# Side-chain substitutions in a minibinder against a Nitrosomonas PEGA domain-containing protein

The target is a PEGA domain-containing protein from Nitrosomonas.

Target sequence: MALEFIVVQYPEKREVFIDGQLCGLTDATLYIQTGTHRFHLGEPKNYHPSEIVQTIWNTNPLEPAVIVFEKEVST

Starting binder sequence: SFDEILEEFKEYIDNMSKEEKETMLAALESTYNWLKENIDDSIPASAHFNAMFPELKEAVEGIKTYEDALKILEELIEYIKEKLAQ

Here is the predicted structure of the unmutated complex.
Amino acid sequence: MALEFIVVQYPEKREVFIDGQLCGLTDATLYIQTGTHRFHLGEPKNYHPSEIVQTIWNTNPLEPAVIVFEKEVST
Amino acid sequence: SFDEILEEFKEYIDNMSKEEKETMLAALESTYNWLKENIDDSIPASAHFNAMFPELKEAVEGIKTYEDALKILEELIEYIKEKLAQ
């Protein structure tokens, strides 16, 4: 079992959900297990993509994996 | 209880390799320092443990206050340092 380092980027402070659990906030370093994880920012779904599934491995504190969400422009 | 929660975390850490313990120590220290600066966070204190300890969901949910969260982090940091020094 190994921990990986991630940062979830978003233009403002917001809750970060990983595998359906609230795990932290955007723009802070978070720590998760190595493997494939599902990321989203919860409700309201005013951001895109609505979720990201990504395999996280081989990270370190200086070079975390970066997961990027953007504000959705109303269509 | 706090003591039961702490023992579950320690047991989890005991099963880690040296390298895993070193990584966990770094994660715990970073989390502790961040929380000290962000004590009035808008999310539950337990949320900060969910990703690090996915197999300890019941213990994590038992962490109800930021005071308890900070104490657990302090105890685990010290515990890991002792184990690595052996």
């Amino acid at each position: 079992m190994a921990l990986e380092f991630i940062v979830v980027q978003y233009p403002e402070k917001r809750e970060v959900f990983i595998d359906g659990q609230l795990c932290g906030l955007t723009d802070a370093t978070l720590y998760i297990q190595t493997g494939t994880h599902r990321f989203h920012l919860g409700e309201p779904k005013n951001y895109h993509p609505s979720e990201i599934v990504q395999t996280i491995w081989n990270t370190n504190p200086l070079e975390p994996a970066v997961i990027v969400f953007e504000k959705e422009v109303s269509t | 209880s706090f003591d039961e929660i702490l023992e579950e975390f320690k047991e989890y850490i005991d099963n880690m390799s040296k390298e895993e313990k070193e990584t966990m120590l770094a994660a715990l220290e970073s989390t502790y320092n961040w929380l000290k600066e962000n004590i009035d966070d808008s999310i539950p204190a337990s949320a900060h443990f969910n990703a690090m300890f996915p197999e300890l969901k019941e213990a994590v949910e038992g962490i109800k206050t930021y005071e308890d969260a900070l104490k657990i982090l302090e105890e685990l940091i010290e515990y890991i340092k002792e184990k690595l020094a052996q």

All structures and binding changes described here are computed rather than measured, and come from a model that evaluates predicted interfaces.

The first design combines T23K and I43L, and it ranks worse than the starting binder, which remains the parent sequence, the one on which further substitutions are made. In the parent, T23 on binder helix 2 rests against the target's L3 and F5, while I43, in a binder loop, meets the target's E15, L22, G24 and L25. Lysine brings a charge to a nonpolar patch, and leucine keeps the greasy character of isoleucine but moves its branch point. Either could disturb the fit, and the variant cannot be placed on the target reliably enough to tell which.

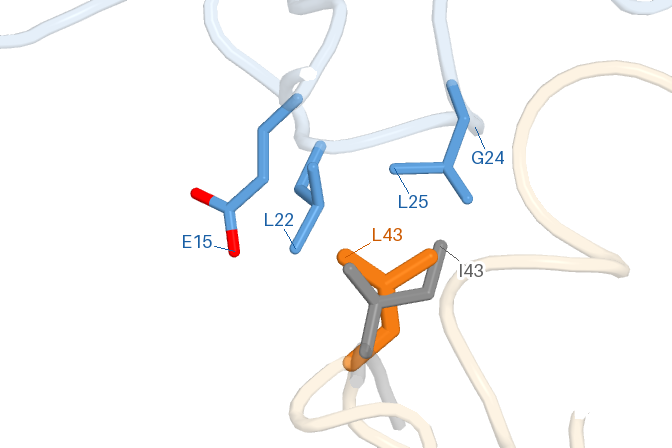
The binder's I43L substitution, with the old side chain in gray, the new one in orange, and target residues E15, L22, G24 and L25 in blue. These views use one predicted model apiece and draw its polar contacts as dashes; the discussion ignores those that don't recur across predictions.

With T23F and I43H at the same two positions, predicted affinity is far lower. No dependable arrangement of the complex emerges, so any explanation rests on the parent's contacts. Phenylalanine suits the target's L3 and F5 chemically but may be too large for the space threonine occupies. Histidine puts a flat, polar ring where isoleucine lay against two target leucines. The two effects cannot be separated.

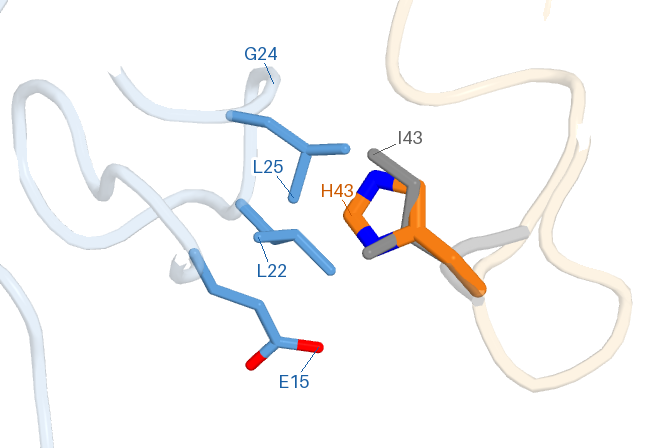
I43H in the binder, shown with target residues E15, L22, G24 and L25.

The single substitution A27S ranks far worse than the parent sequence. A27, on binder helix 2, sets its methyl group against the target's Y31, and with serine the model no longer settles on a binding mode. Serine adds only an oxygen atom, but a hydroxyl is costly to bury without a hydrogen-bond partner. The result suggests a snug, nonpolar contact.

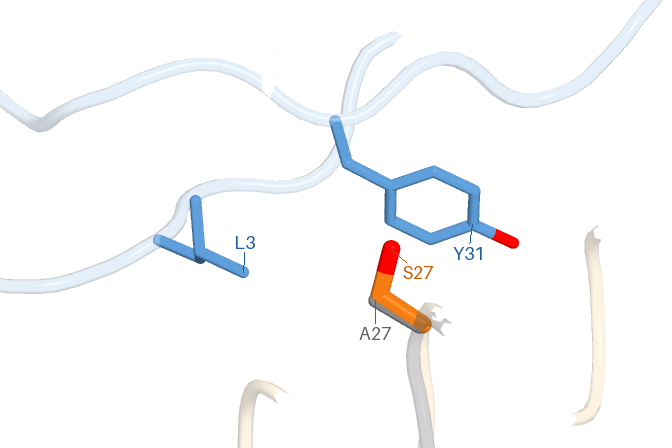
The binder's A27S substitution, laid onto the parent's pose beside target residues L3 and Y31.

Together, H48N and A51E on binder helix 3 are predicted to destabilize the complex greatly. The binder's H48 only grazes the target's C23, whereas A51 sits against both C23 and I32 of the target. The variant's own contacts are uncertain. Forcing a long, charged glutamate into a nonpolar site occupied by a methyl group seems the likelier cause, although H48N may contribute.

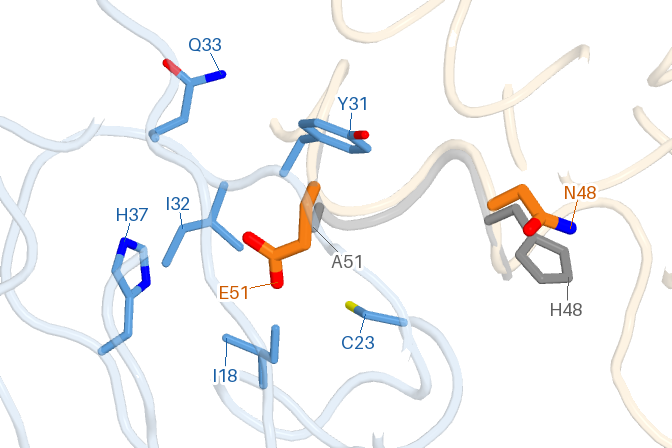
A51E and H48N in the binder, overlaid on the parent's pose with target residues I18, C23, Y31, I32, Q33 and H37.

E20D leaves predicted affinity about the same, and the parent sequence is kept. E20, on binder helix 2, forms a hydrogen bond to the backbone of the target's M1 and also lies against that residue. Aspartate preserves both interactions, so a carboxylate on a side chain one carbon shorter apparently serves as well.

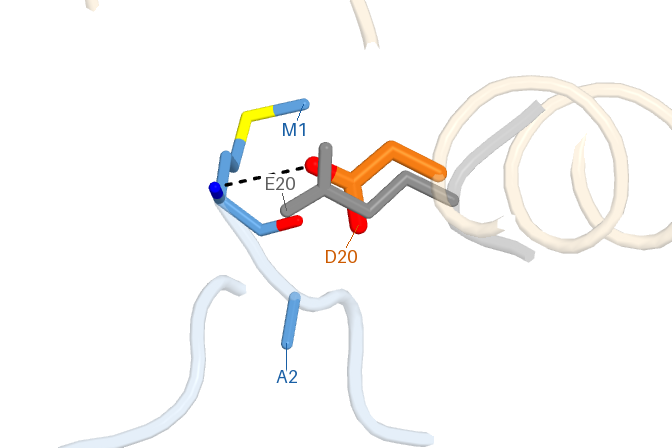
E20D in the binder, next to target residues M1 and A2.

The modelled interface deteriorates sharply with A27E. The binder alanine that touched the target's Y31 becomes both larger and charged, and the prediction yields no trustworthy complex. Serine and glutamate differ greatly in size, yet both are costly here, which points to a site intolerant of polarity, of added volume, or of both.

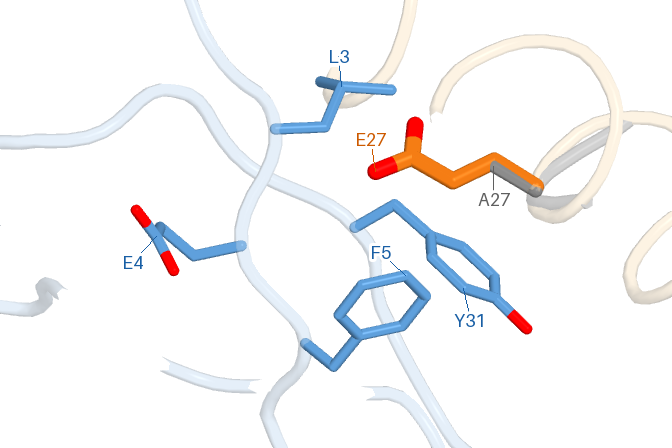
The binder's A27E substitution, superimposed on the parent's pose with target residues L3, E4, F5 and Y31.

A design carrying A47M ranks far worse. In the parent, A47 on binder helix 3 contacts the target's L22; where the methionine would lie is unresolved. Methionine is ordinarily a good partner for leucine, so size is the more plausible problem. The helix probably approaches this target strand too closely to admit a long side chain.

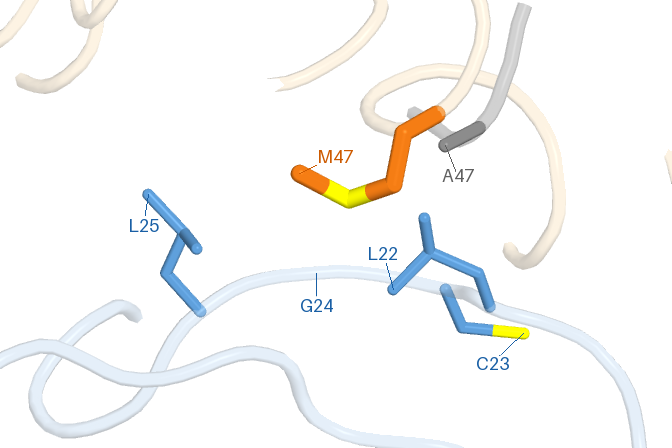
A47M in the binder, with target residues L22, C23, G24 and L25.

Pairing A47G with K57E gives a far lower predicted affinity, and the binder's placement is again ill defined. Glycine removes the methyl group that met the target's L22 and may loosen the helix. K57, on binder helix 4, has only a glancing contact with the target's Q21, though reversing its charge could matter at longer range. Alanine may be just the size that position 47 needs, but the accompanying substitution leaves that unproven.

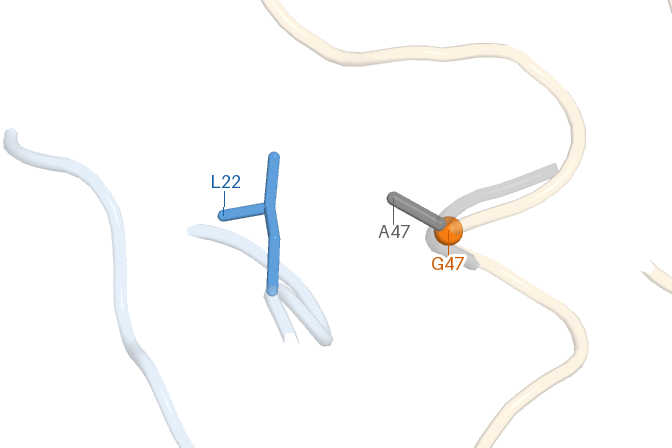
The binder's A47G substitution, laid onto the parent's pose beside target residue L22.

The design with K21L and A26I, both on binder helix 2, ranks better and becomes the parent sequence. Position 21 makes no consistent contact with the target as either lysine or leucine. Nor does A26, but isoleucine there reaches the target's F5 and P61. Elsewhere, the binder's E20 loses its packing against target M1 while keeping the hydrogen bond, and the binder's I43 loses contact with target G24. The new hydrophobic contact with two rings is the likeliest source of the gain, although an indirect effect of K21L cannot be excluded.

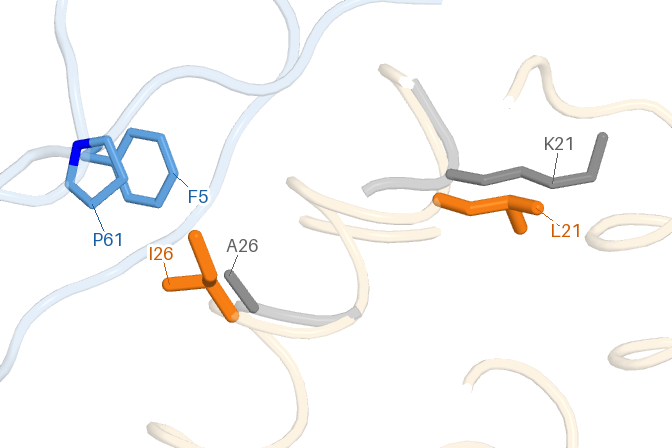
A26I and K21L in the binder, shown with target residues F5 and P61.

On this new background, E20R is predicted to destabilize the complex and is not retained. Arginine, like the glutamate it replaces, hydrogen-bonds to the backbone of the target's M1, and it adds packing against that residue. The contacts therefore do not explain the decline. Since aspartate was tolerated earlier, the reversal of charge is one possible reason.

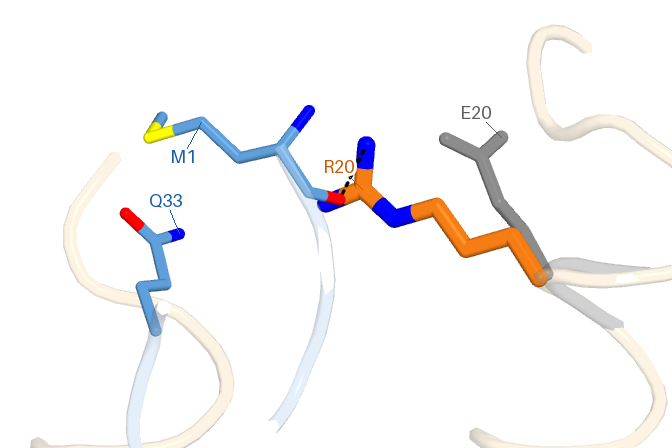
E20R in the binder, with target residues M1 and Q33.

When N50T and M52V are made together on binder helix 3, the modelled interface deteriorates severely. In the parent, the binder's N50 lies against the target's Q21 and hydrogen-bonds both to it and to the backbone of target L22. The binder's M52 rests on the target's Y31, and their backbones share a hydrogen bond. The variant has no reliable bound geometry. Threonine and valine both branch at the beta carbon, which is less favorable in a helix, and neither has the reach of the residue it replaces, so either could be responsible.

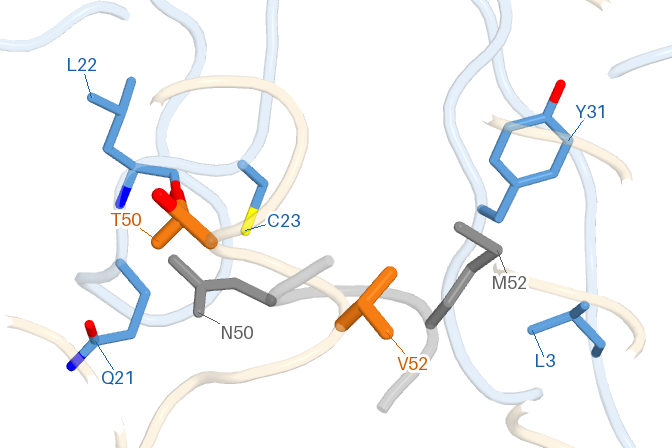
The binder's N50T and M52V substitutions, with target residues L3, Q21, L22, C23 and Y31.

Predicted affinity is higher with A51G, which joins the parent sequence. The binder's A51 was in contact with the target's C23, whereas glycine only brushes target residues L3, C23, Y31, I32 and Q33. The binder's I43 regains its contact with target G24, and the backbone hydrogen bond between binder M52 and target Y31 is lost. This exchange does not obviously amount to a gain. One inference is that space is tight and removing the methyl group lets helix 3 settle more comfortably, which would also fit the poor showing of the design containing A51E.

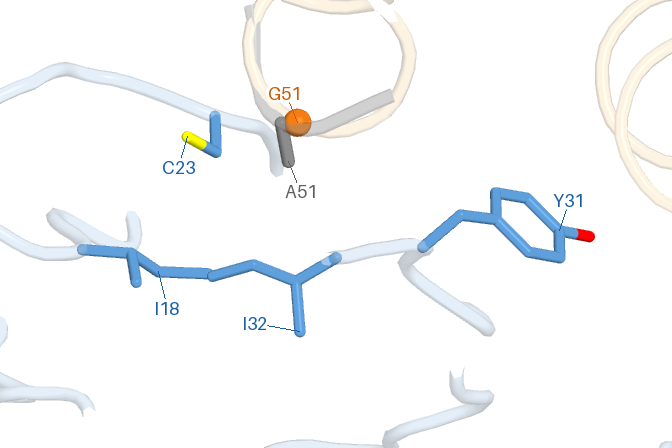
A51G in the binder, among target residues I18, C23, Y31 and I32.

M52Y ranks far worse than the updated parent sequence. The binder's methionine lay against the target's Y31, and the tyrosine variant cannot be positioned with confidence. Two aromatic rings can stack well, but only given room and a suitable angle. Flexible, unbranched methionine probably adapts to a space that a rigid ring cannot, a reading also compatible with the earlier design containing valine.

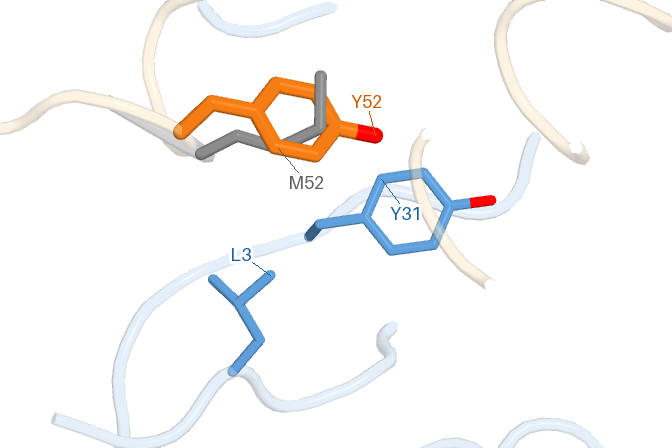
The binder's M52Y substitution, overlaid on the parent's pose with target residues L3 and Y31.

E20D, now made alongside L21, I26 and G51 in the binder, ranks about level with the parent sequence and is not adopted. This time the hydrogen bond to the backbone of the target's M1 disappears, and aspartate merely skims target M1 and A2. That bond appears to contribute little.

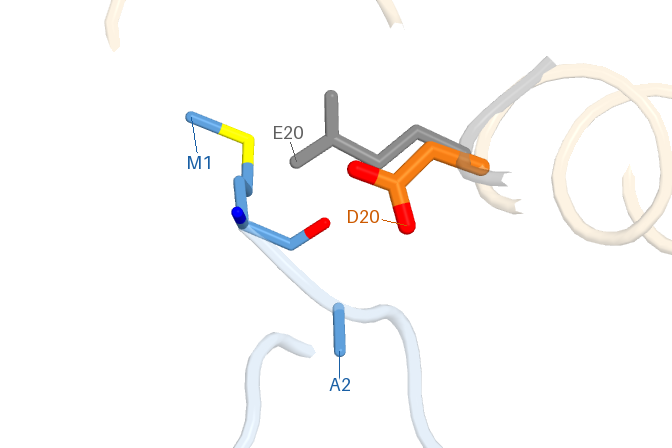
The binder's E20D substitution beside target residues M1 and A2.

The combination of S30N and A47R is predicted to destabilize the complex strongly. In the parent, S30 on binder helix 2 hydrogen-bonds to the target's Y31, and the binder's A47 touches target L22. The model offers no firm picture of the new contacts. Because methionine alone was so damaging at position 47, a long, charged arginine could well account for the result, leaving the effect of asparagine unknown.

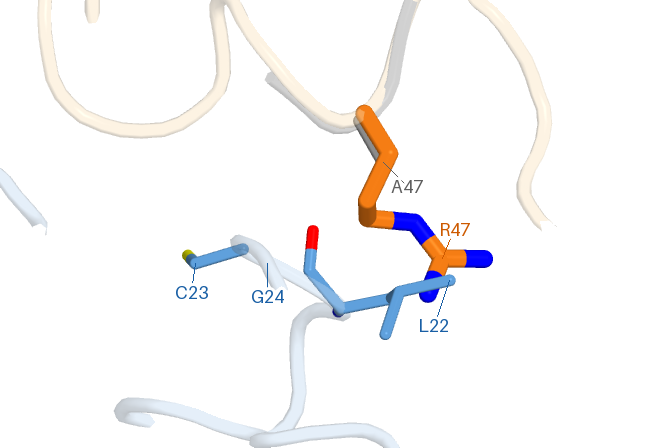
A47R in the binder, superimposed on the parent's pose with target residues L22, C23 and G24.

With S30G the modelled interface improves, and the substitution is carried forward. Glycine gives up the serine's hydrogen bond and retains only a faint contact with the target's Y31. Meanwhile the backbone hydrogen bond between binder M52 and target Y31 returns, and the binder's loop residue D40 comes to rest against target L25. Glycine usually costs a helix some stability, but here the room it frees may let the two surfaces seat better around the tyrosine.

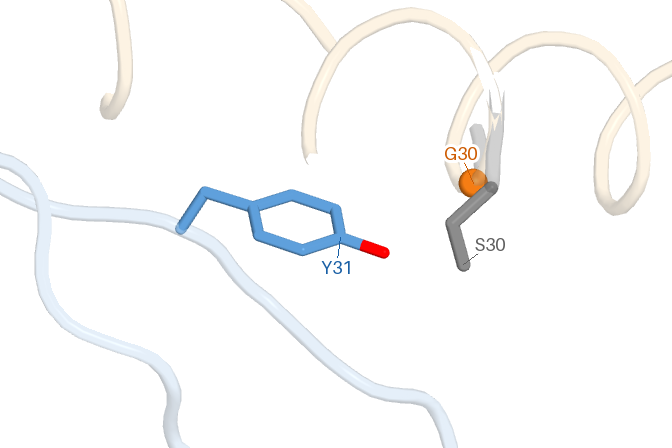
S30G in the binder, next to target residue Y31.

In the parent sequence that now includes G30, E20D again leaves predicted affinity essentially unchanged, so glutamate stays. The binder's E20 here both packs against the target's M1 and hydrogen-bonds to its backbone, while aspartate scarcely reaches target M1 and A2. Losing both interactions at no evident cost suggests that this contact with the target's N-terminus is peripheral.

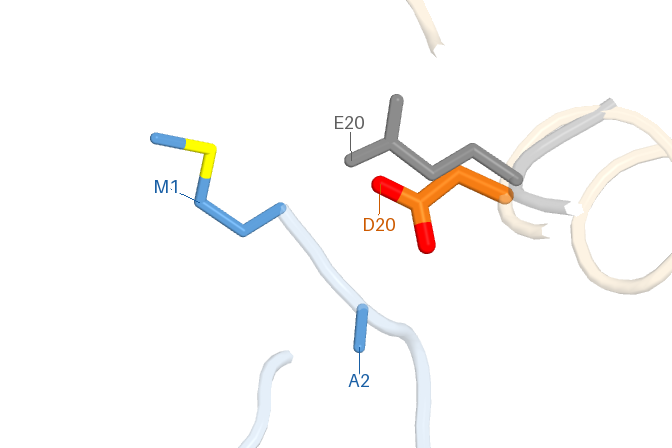
Target residues M1 and A2 with the binder's E20D substitution.

The best design overall carries K21L, A26I, S30G and A51G. It ranks far better than the starting binder, and its interface is predicted with confidence.

Final binder sequence: SFDEILEEFKEYIDNMSKEELETMLIALEGTYNWLKENIDDSIPASAHFNGMFPELKEAVEGIKTYEDALKILEELIEYIKEKLAQ

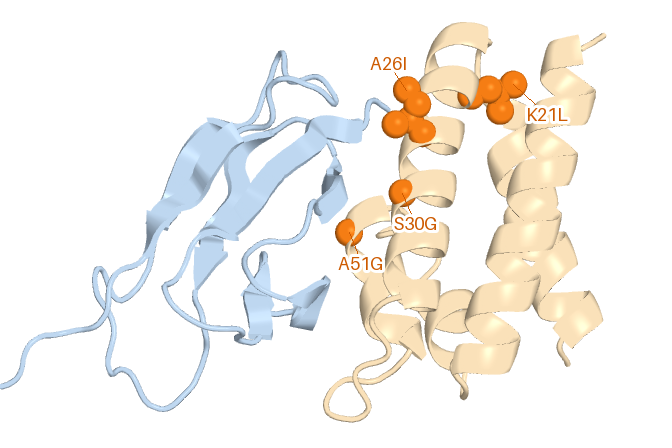
The whole final complex, with the target in pale blue, the binder in pale orange, and the side chains that differ from the start as orange spheres.

Against this target, the predictions favor a largely nonpolar face fitted closely to the target's strands. On binder helix 2, T23 and M24 cover target L3, T23 also meets target F5, and A27 lies against target Y31. A larger hydrophobic residue at binder position 26 extends this patch to target F5 and P61, although its benefit is seen only together with K21L. The binder's W34, D40 and I43 gather around target L25. On helix 3, the predictions favor keeping N50 for its hydrogen bond to the backbone of target L22, and a flexible methionine at position 52 against target Y31. The evidence for T23, I43 and N50 comes only from paired substitutions, and the binder's Y12, M24, W34, D40 and P54 make contacts but are never varied.

Where the helices appear to come closest to the target, the predictions favor very small residues: alanine at binder positions 27 and 47, and glycine at 30 and 51. They disfavor polar or charged replacements at 27, long side chains at 47 and tyrosine at 52. At position 20, either acidic residue serves, while arginine ranks worse. Overall, the modelled interface appears to gain more from leaving room at its center and adding hydrophobic contact at its edge than from preserving every side-chain hydrogen bond.